Fitting a nanobody to an acidic face of a DUF317 protein

A sheet studded with glutamates poses a chemical problem: its carboxylates are well solvated, and a binder that covers them must make up for the water it displaces. Our target, a DUF317 domain-containing protein from Micromonosporaceae, has such a face, with nonpolar side chains close by. Every structure and binding verdict here comes from computation, not measurement.

The target sequence: MYDVIEFLIRTRGGHEWPAIHRGRMPHVLTPAGWDCVGVSGCGCDYRLRCGDTEVSFSGEPVGWEVSFEGPMPKDVATRLVIAVAAQIEQETNQSIEWIQIDS

The starting nanobody: QVQLQESGGGLVQAGGSLRLSCAASGSTLSTYRVGWYRQAPGKQRELVAVILRTITYYADSVKGRFTISRDNAKNTVYLQMDSLRPEDTAVYYCNAKLPHRRDLNYWGQGTQVTVSS

Predicted complex (target, then binder):
């Protein structure tokens, strides 16, 4: 069993959830150029499998809560979050930041 | 599982203050997203405030008046409510959700807050 690595992606100015329409989530939340595919799951808004790691996205008032369950190293997970945050910024035209959540 | 018990509600005059408490048993709240929601008669339940670790969020209607905080030693989350208005009258519910492990979602029984004009 792996420790869960968690991040928050939010608007820089308001510290809020950058809203993405449900139909747009696979496009915006799947990092382009990564070996990741969308998978079905429950308890979140969108889920990826990247190798043996599952990545879950949940839209909450505090922002997008992003969790990594699996063997992906923390530095790789961080690069994925940076890639997705950039795609969210492009989709929403808002300045976007990310934070790693203490485990 | 987690059991949540709200307390601190009551009757207060407009302009007054109350502090609500949400005490947990069965598991620690430290990794849970904990939120306060409220529901007035005939209305939908609405989010008031959220705390996730040290990160907080407030609904626009309560910003500057309400403060959410956590005391991990007491396994308790608080909602300090200042400058209360009649429109804050509602049943207030504590919610704890573990964001990404499972669809784990726990609610308390609620505590009534009544603000008289």
């Amino acid at each position: 069993m792996y420790d869960v690595i968690e991040f928050l992606i939010r608007t820089r100015g308001g510290h809020e959830w950058p809203a993405i329409h449900r139909g747009r989530m696979p496009h915006v939340l799947t990092p382009a150029g990564w070996d990741c595919v969308g998978v079905s799951g429950c308890g979140c808004d969108y889920r990826l499998r990247c190798g043996d790691t599952e990545v879950s996205f949940s839209g909450e008032p505090v922002g997008w809560e992003v969790s990594f369950e699996g063997p992906m190293p923390k530095d790789v997970a961080t690069r994925l979050v940076i890639a997705v945050a950039a795609q969210i910024e492009q989709e929403t035209n808002q300045s976007i930041e990310w934070i790693q959540i203490d485990s | 599982q987690v059991q949540l018990q709200e307390s601190g509600g009551g009757l207060v005059q407009a302009g007054g203050s109350l502090r609500l408490s949400c005490a947990a048993s069965g598991s620690t709240l430290s990794t849970y997203r904990v939120g306060w929601y409220r529901q007035a008669p005939g209305k939908q339940r609405e989010l008031v405030a959220v705390i996730l670790r040290t990160i907080t969020y407030y609904a626009d209607s309560v910003k500057g008046r309400f403060t959410i905080s956590r005391d991990n030693a007491k396994n308790t989350v608080y909602l300090q409510m200042d400058s209360l208005r009649p429109e804050d009258t509602a049943v207030y519910y504590c919610n704890a959700k573990l964001p990404h492990r499972r669809d784990l979602n726990y609610w308390g029984q609620g505590t009534q807050v009544t603000v008289s004009s």

Numbering runs sequentially along each chain, not by an antibody scheme. Substitutions are always in the binder, and each mutant is built on and compared with the best design so far, the incumbent.

We begin in CDR3 with H to G at position 100, R to P at 102 and N to D at 105. Only H100 has steady contacts, lying across the target's strands and hydrogen bonding to its S58 and E65 backbone. The predicted affinity trails the incumbent's. No reliable pose emerges, so the loss of the histidine contacts is only a possible cause.

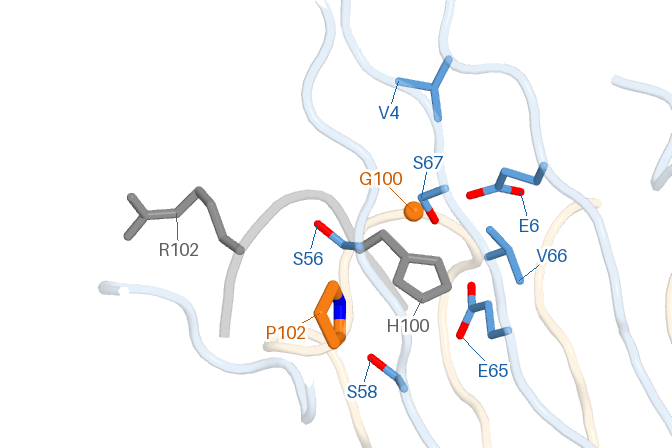
H to G at 100 and R to P at 102 near target S58 and E65, with old side chains gray, new ones orange and target residues blue. Throughout, dashed lines are the polar contacts of just the one model drawn; the text counts only contacts that most of the models share.

Next come R to G at position 33, in CDR1, and H to T at 100. R33 forms salt bridges with target E60 and E65, while H100 rests on the sheet. This variant looks like neither a better nor a worse binder in the model, and the incumbent stays. G33 has no steady partner and T100 only grazes the target, so the contacts do not explain the tie.

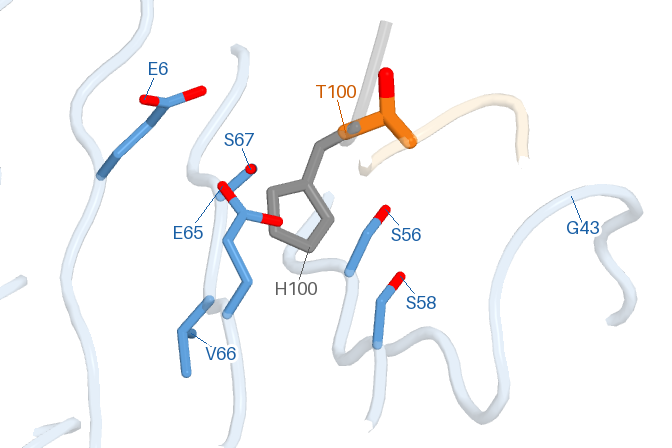
H to T at 100, with target G43, S58, E65 and S67.

Now take L to I at position 52, in CDR2, and R to G at 101. L52 lies against target E65 and I101, whereas binder R101 has no steady contact. Predicted binding deteriorates. There is no dependable pose to interpret, though branching nearer the backbone or a looser CDR3 could be responsible.

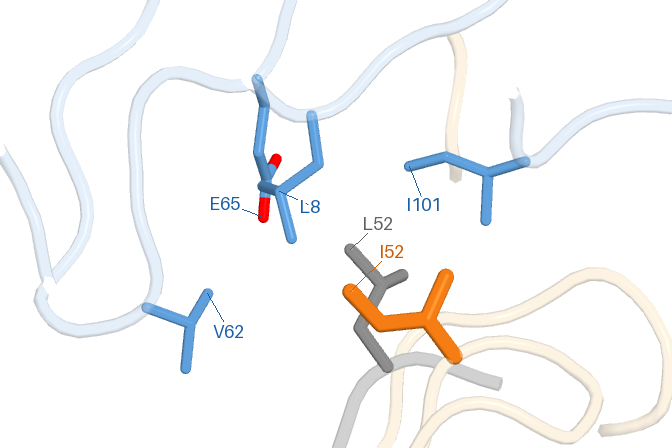
L to I at 52, with target V62, E65 and I101.

Consider V to F at position 50 and P to T at 99, where the old residues touch target V62 and E65 respectively. The modelled complex appears more stable, and both substitutions pass into a new incumbent. F50 reaches target P61 as well as V62, T99 makes only glancing contacts, and binder K97 loses its salt bridge to target E60. Better cover of the nonpolar loop plausibly helps, but neither substitution is tested alone.

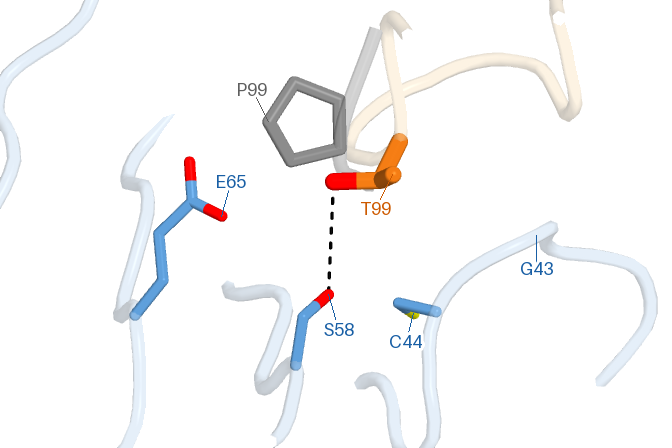
P to T at 99 near target S58 and E65, with the old binder laid onto the new pose.

The next mutant has L to F at position 52 and T to V at 54. L52 rests on target E65, and T54 has no steady partner. The model expects binding to fall. F52 meets target E6 and I101 instead, and V54 stays unengaged, suggesting that the ring suits this spot less well than leucine.

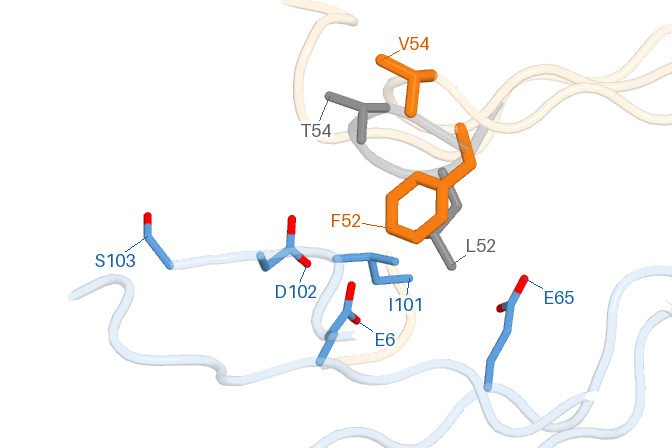
L to F at 52 and T to V at 54, with target E6, E65 and I101.

Now combine T to K at position 31, K to Y at 97 and H to P at 100. T31 has no steady contact, K97 brushes target G43, and H100 here touches target V4, S56, S67 and E69. The predicted affinity exceeds the incumbent's, so all three are kept. Y97 packs against target E60 and hydrogen bonds to it, P100 sits on target S56, and K31 stays free. Binder R102 gains a salt bridge to target D45, and binder R33 trades target E60 for E6. Tyrosine may satisfy the carboxylate while proline steadies the loop, though their shares cannot be separated.

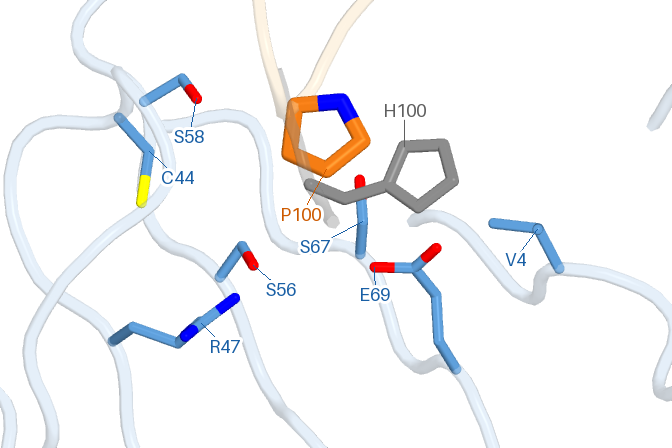
H to P at 100, with target C44, S56, S67 and E69.

Take L to S at position 52, I to L at 55 and P to Y at 100. On the target, L52 covers V62 and I101, I55 covers L8 and V62, and P100 meets S56. The variant looks like a far worse binder in the model. S52 merely skims target E65, L55 keeps only target L8, and Y100 lies on target V4, S67 and E69. Thinner nonpolar packing probably contributes.

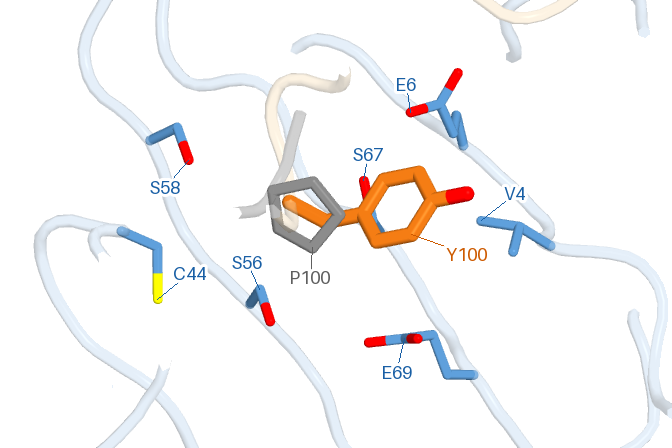
P to Y at 100, with target V4, S56, S67 and E69.

In CDR2, try R to V at position 53 and Y to W at 57. R53 touches target I101 and S103 and bonds to the D102 backbone, while Y57 leans on target P61. Predicted binding improves, making this the incumbent. V53 hardly reaches target I101, but W57 spans target P61 and E16. The broader ring may supply the gain, and the arginine's contacts seem dispensable in this pairing.

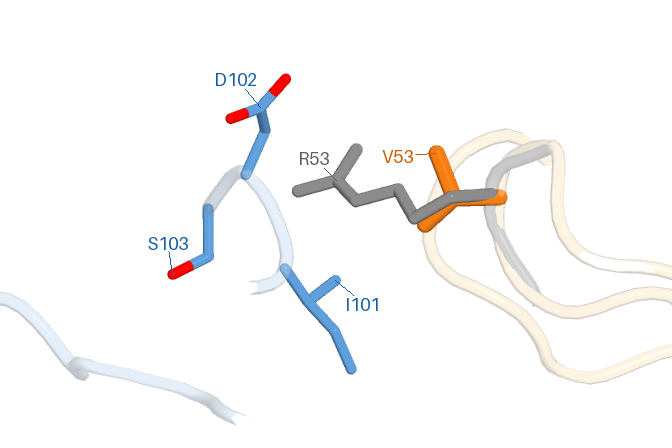
R to V at 53, with target I101, D102 and S103.

Next are F to M at position 50, L to M at 52 and T to I at 99. F50 now covers target E60, P61 and V62, L52 touches target V62 and I101, and T99 hydrogen bonds to target E65. The computed complex appears far less stable. M50 retains only V62, M52 slips from V62 to E65, and I99 meets E65 without a hydroxyl to offer. Lost ring packing and a lost hydrogen bond are both plausible costs.

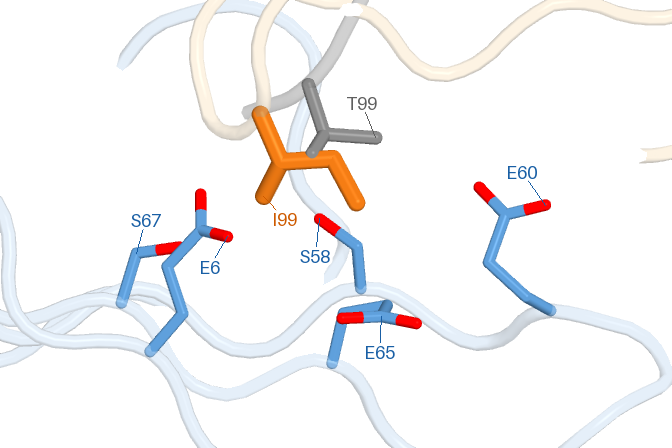
T to I at 99, with target S58, E60 and E65.

Another mutant pairs L to F at position 52 with W to L at 57. L52 contacts target V62 and I101, and W57 contacts target E16 and P61. The model expects binding to fall sharply. It finds no trustworthy pose, but the result is consistent with a preference for leucine at 52 and a broad ring at 57.

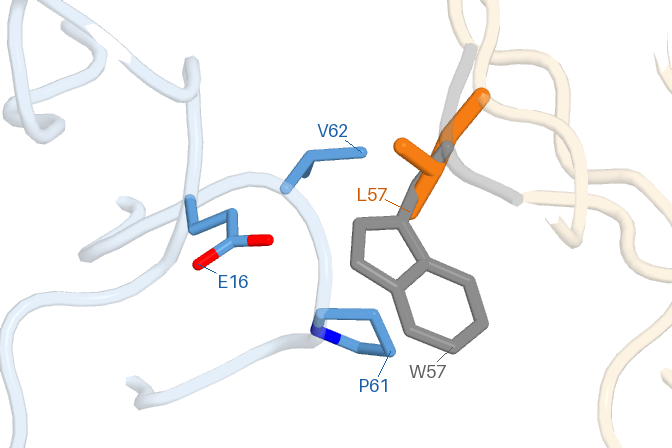
W to L at 57, with target E16, P61 and V62.

Consider Y to L at position 97 and R to Y at 101. Y97 bonds to target E60, and R101 just brushes target G43. The computed affinity trails the incumbent's. Y101 gains a hydrogen bond to target E69, but L97 has no steady contact, and binder R33 leaves target E6 and E65 for E60. The new bond apparently cannot repay these losses.

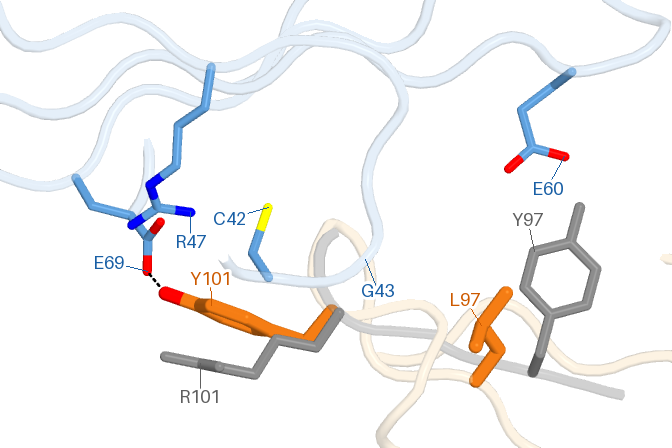
Y to L at 97 and R to Y at 101, with target G43, E60 and E69.

Now make F to V at position 50, L to I at 52 and R to H at 102. F50 and L52 sit around target V62, while R102 bridges target D45 and E60 and bonds to the G59 backbone. This looks like a much worse binder in the prediction. I52 keeps leucine's partners, but V50 holds only V62, and H102 bonds only to the target's G43 backbone. Histidine, shorter and mostly neutral, probably cannot replace arginine between the acids, and the missing phenyl ring may add to the cost.

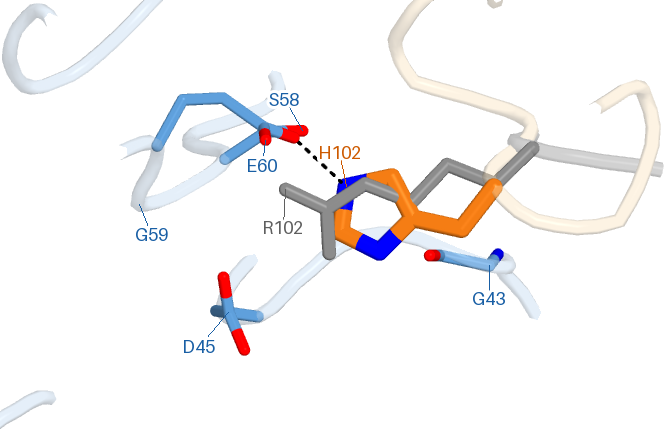
R to H at 102, with target G43, D45 and E60.

Then come T to S at position 56, T to W at 99 and R to A at 102. T56 grazes target V62, T99 bonds to target E65, and R102 pairs with target D45 and E60. Modelled binding deteriorates greatly. S56 changes little, W99 spreads over the sheet and bonds to target S58, and A102 scarcely reaches target G43. Broad packing seems a poor exchange for salt bridges, although tryptophan may also displace binder P100, which loses its contacts.

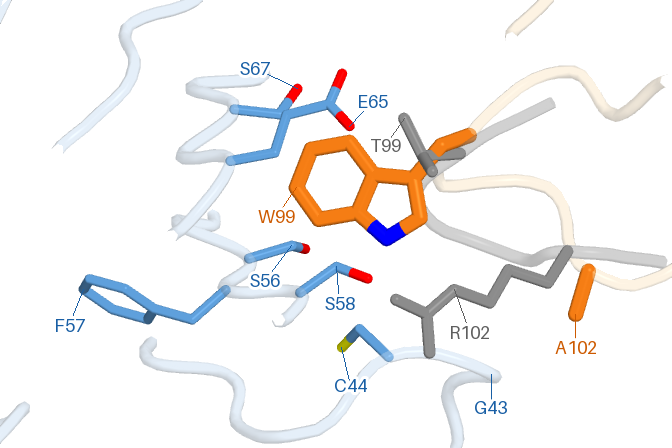
T to W at 99 and R to A at 102, with target G43, S58 and E65.

Take L to D at position 52, I to L at 55 and P to L at 100. L52 and I55 cover the target's nonpolar patch, while P100 touches target S56 and shares a backbone hydrogen bond with target C44. The predicted complex appears less stable. D52 sits near target E65, L55 makes only light contacts, and L100 shifts to target G43 and E69. Repulsion between carboxylates is a likely contributor.

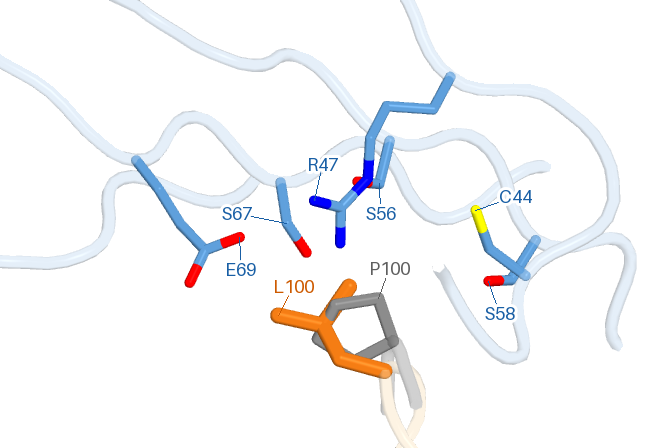
P to L at 100, with target C44, S56 and E69.

Next, T to L at position 99 and P to H at 100 replace the residues bonded to target E65 and C44. The model expects binding to drop. L99 touches E65 without bonding, and H100 finds target R47, S67 and E69. Binder R33 again leaves target E6 and E65 for E60, hinting that threonine and proline help hold the wider arrangement.

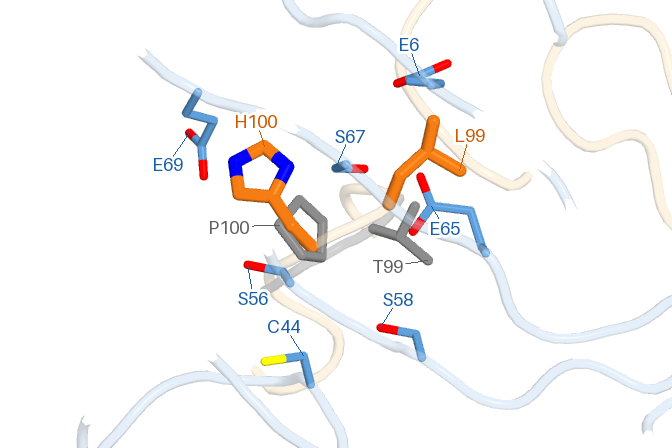
T to L at 99 and P to H at 100, with target C44, E65 and E69.

Now try V to M at position 53, Y to H at 97 and T to R at 99. V53 skims target I101, while Y97 and T99 bond to target E60 and E65 respectively. The expected affinity falls short of the incumbent's. M53 meets target D102, H97 keeps the E60 bond without the packing, and R99 forms a salt bridge with E60 while leaving E65. An added positive charge, it seems, need not make up for lost fit.

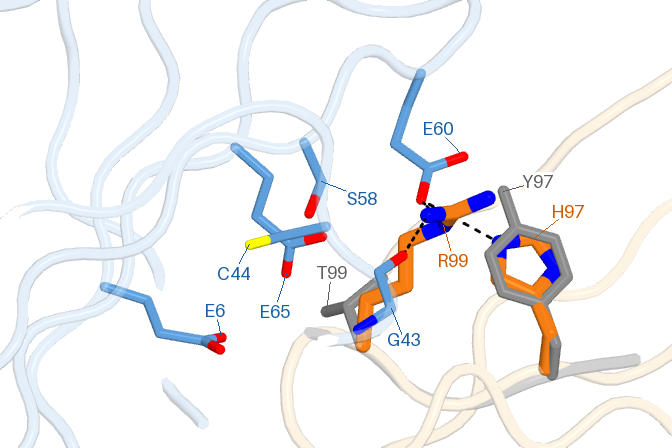
Y to H at 97 and T to R at 99, with target G43, E60 and E65.

Consider F to V at position 50 with P to H at 100. F50 spans target E60 through V62, and P100 engages target C44 and S56. The variant looks like a far poorer binder in the model. V50 touches only V62, H100 turns to target V4 and E6, and binder L52 and I55 both lose target V62. The phenyl ring may help seat its neighbors, though the proline's removal could matter too.

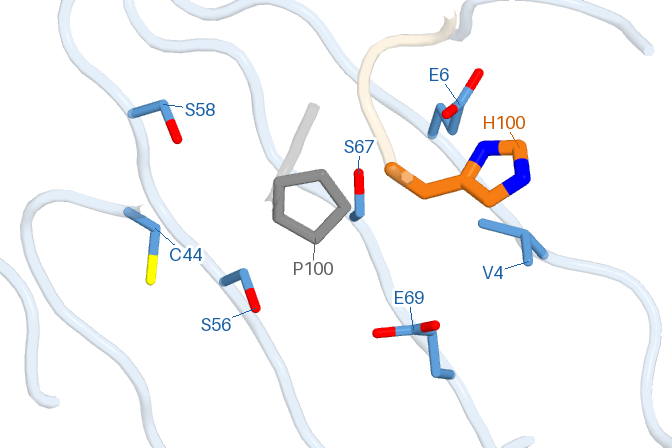
P to H at 100, with target V4, E6, C44 and S56.

Take R to Y at position 33 and T to N at 99. R33 bridges target E6 and E65, and T99 also bonds to E65. Predicted binding deteriorates steeply, and no convincing pose remains. Disturbing both partners of E65 may be the cause, but there are no new contacts to confirm it.

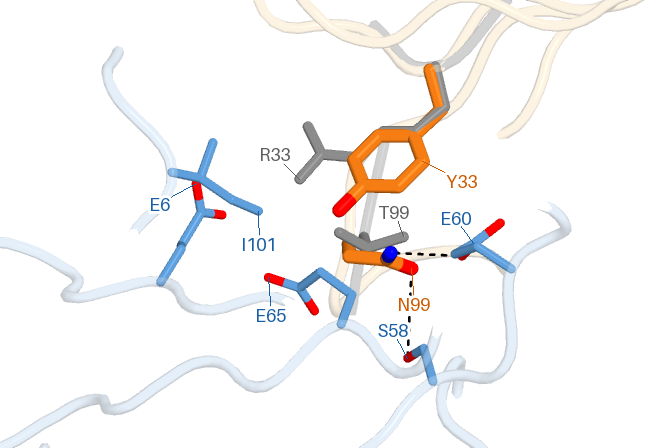
R to Y at 33 and T to N at 99, with target E6 and E65.

The best design overall thus carries T to K at position 31, V to F at 50, R to V at 53, Y to W at 57, K to Y at 97, P to T at 99 and H to P at 100. It is predicted to bind far better than the start, with moderate confidence in the modelled interface.

Its sequence: QVQLQESGGGLVQAGGSLRLSCAASGSTLSKYRVGWYRQAPGKQRELVAFILVTITWYADSVKGRFTISRDNAKNTVYLQMDSLRPEDTAVYYCNAYLTPRRDLNYWGQGTQVTVSS

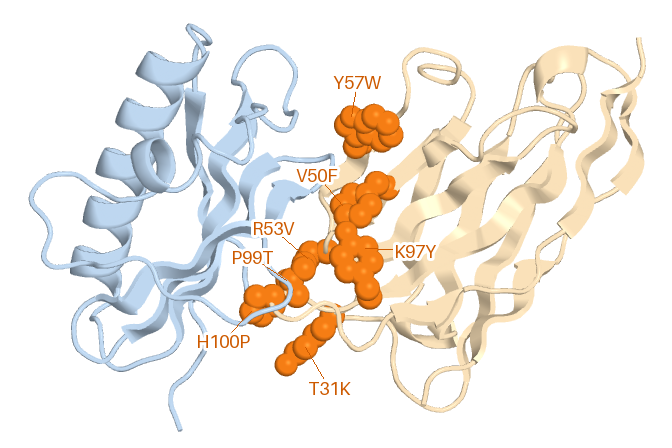
The whole final complex, with the target pale blue, the binder pale orange and side chains that differ from the start as orange spheres.

The predictions favor a binder that matches each part of this site. Over target P61, V62, L8 and I101, they favor nonpolar cover: aromatic rings at binder positions 50 and 57, leucine at 52 and isoleucine at 55, supported by framework L47. For the acids, they favor well-placed charges and donors: binder R33 for target E6 and E65, R102 for target D45 and E60, and the hydroxyls of Y97 and T99 for target E60 and E65. Proline at 100 suits the backbone contact with target C44.

They disfavor shrinking the rings at 50 and 57, putting polar, acidic or aromatic residues at 52, enlarging the side chains at 99 or 100, and giving up R102 for packing elsewhere. Since every mutant combines substitutions, each of these preferences remains an inference.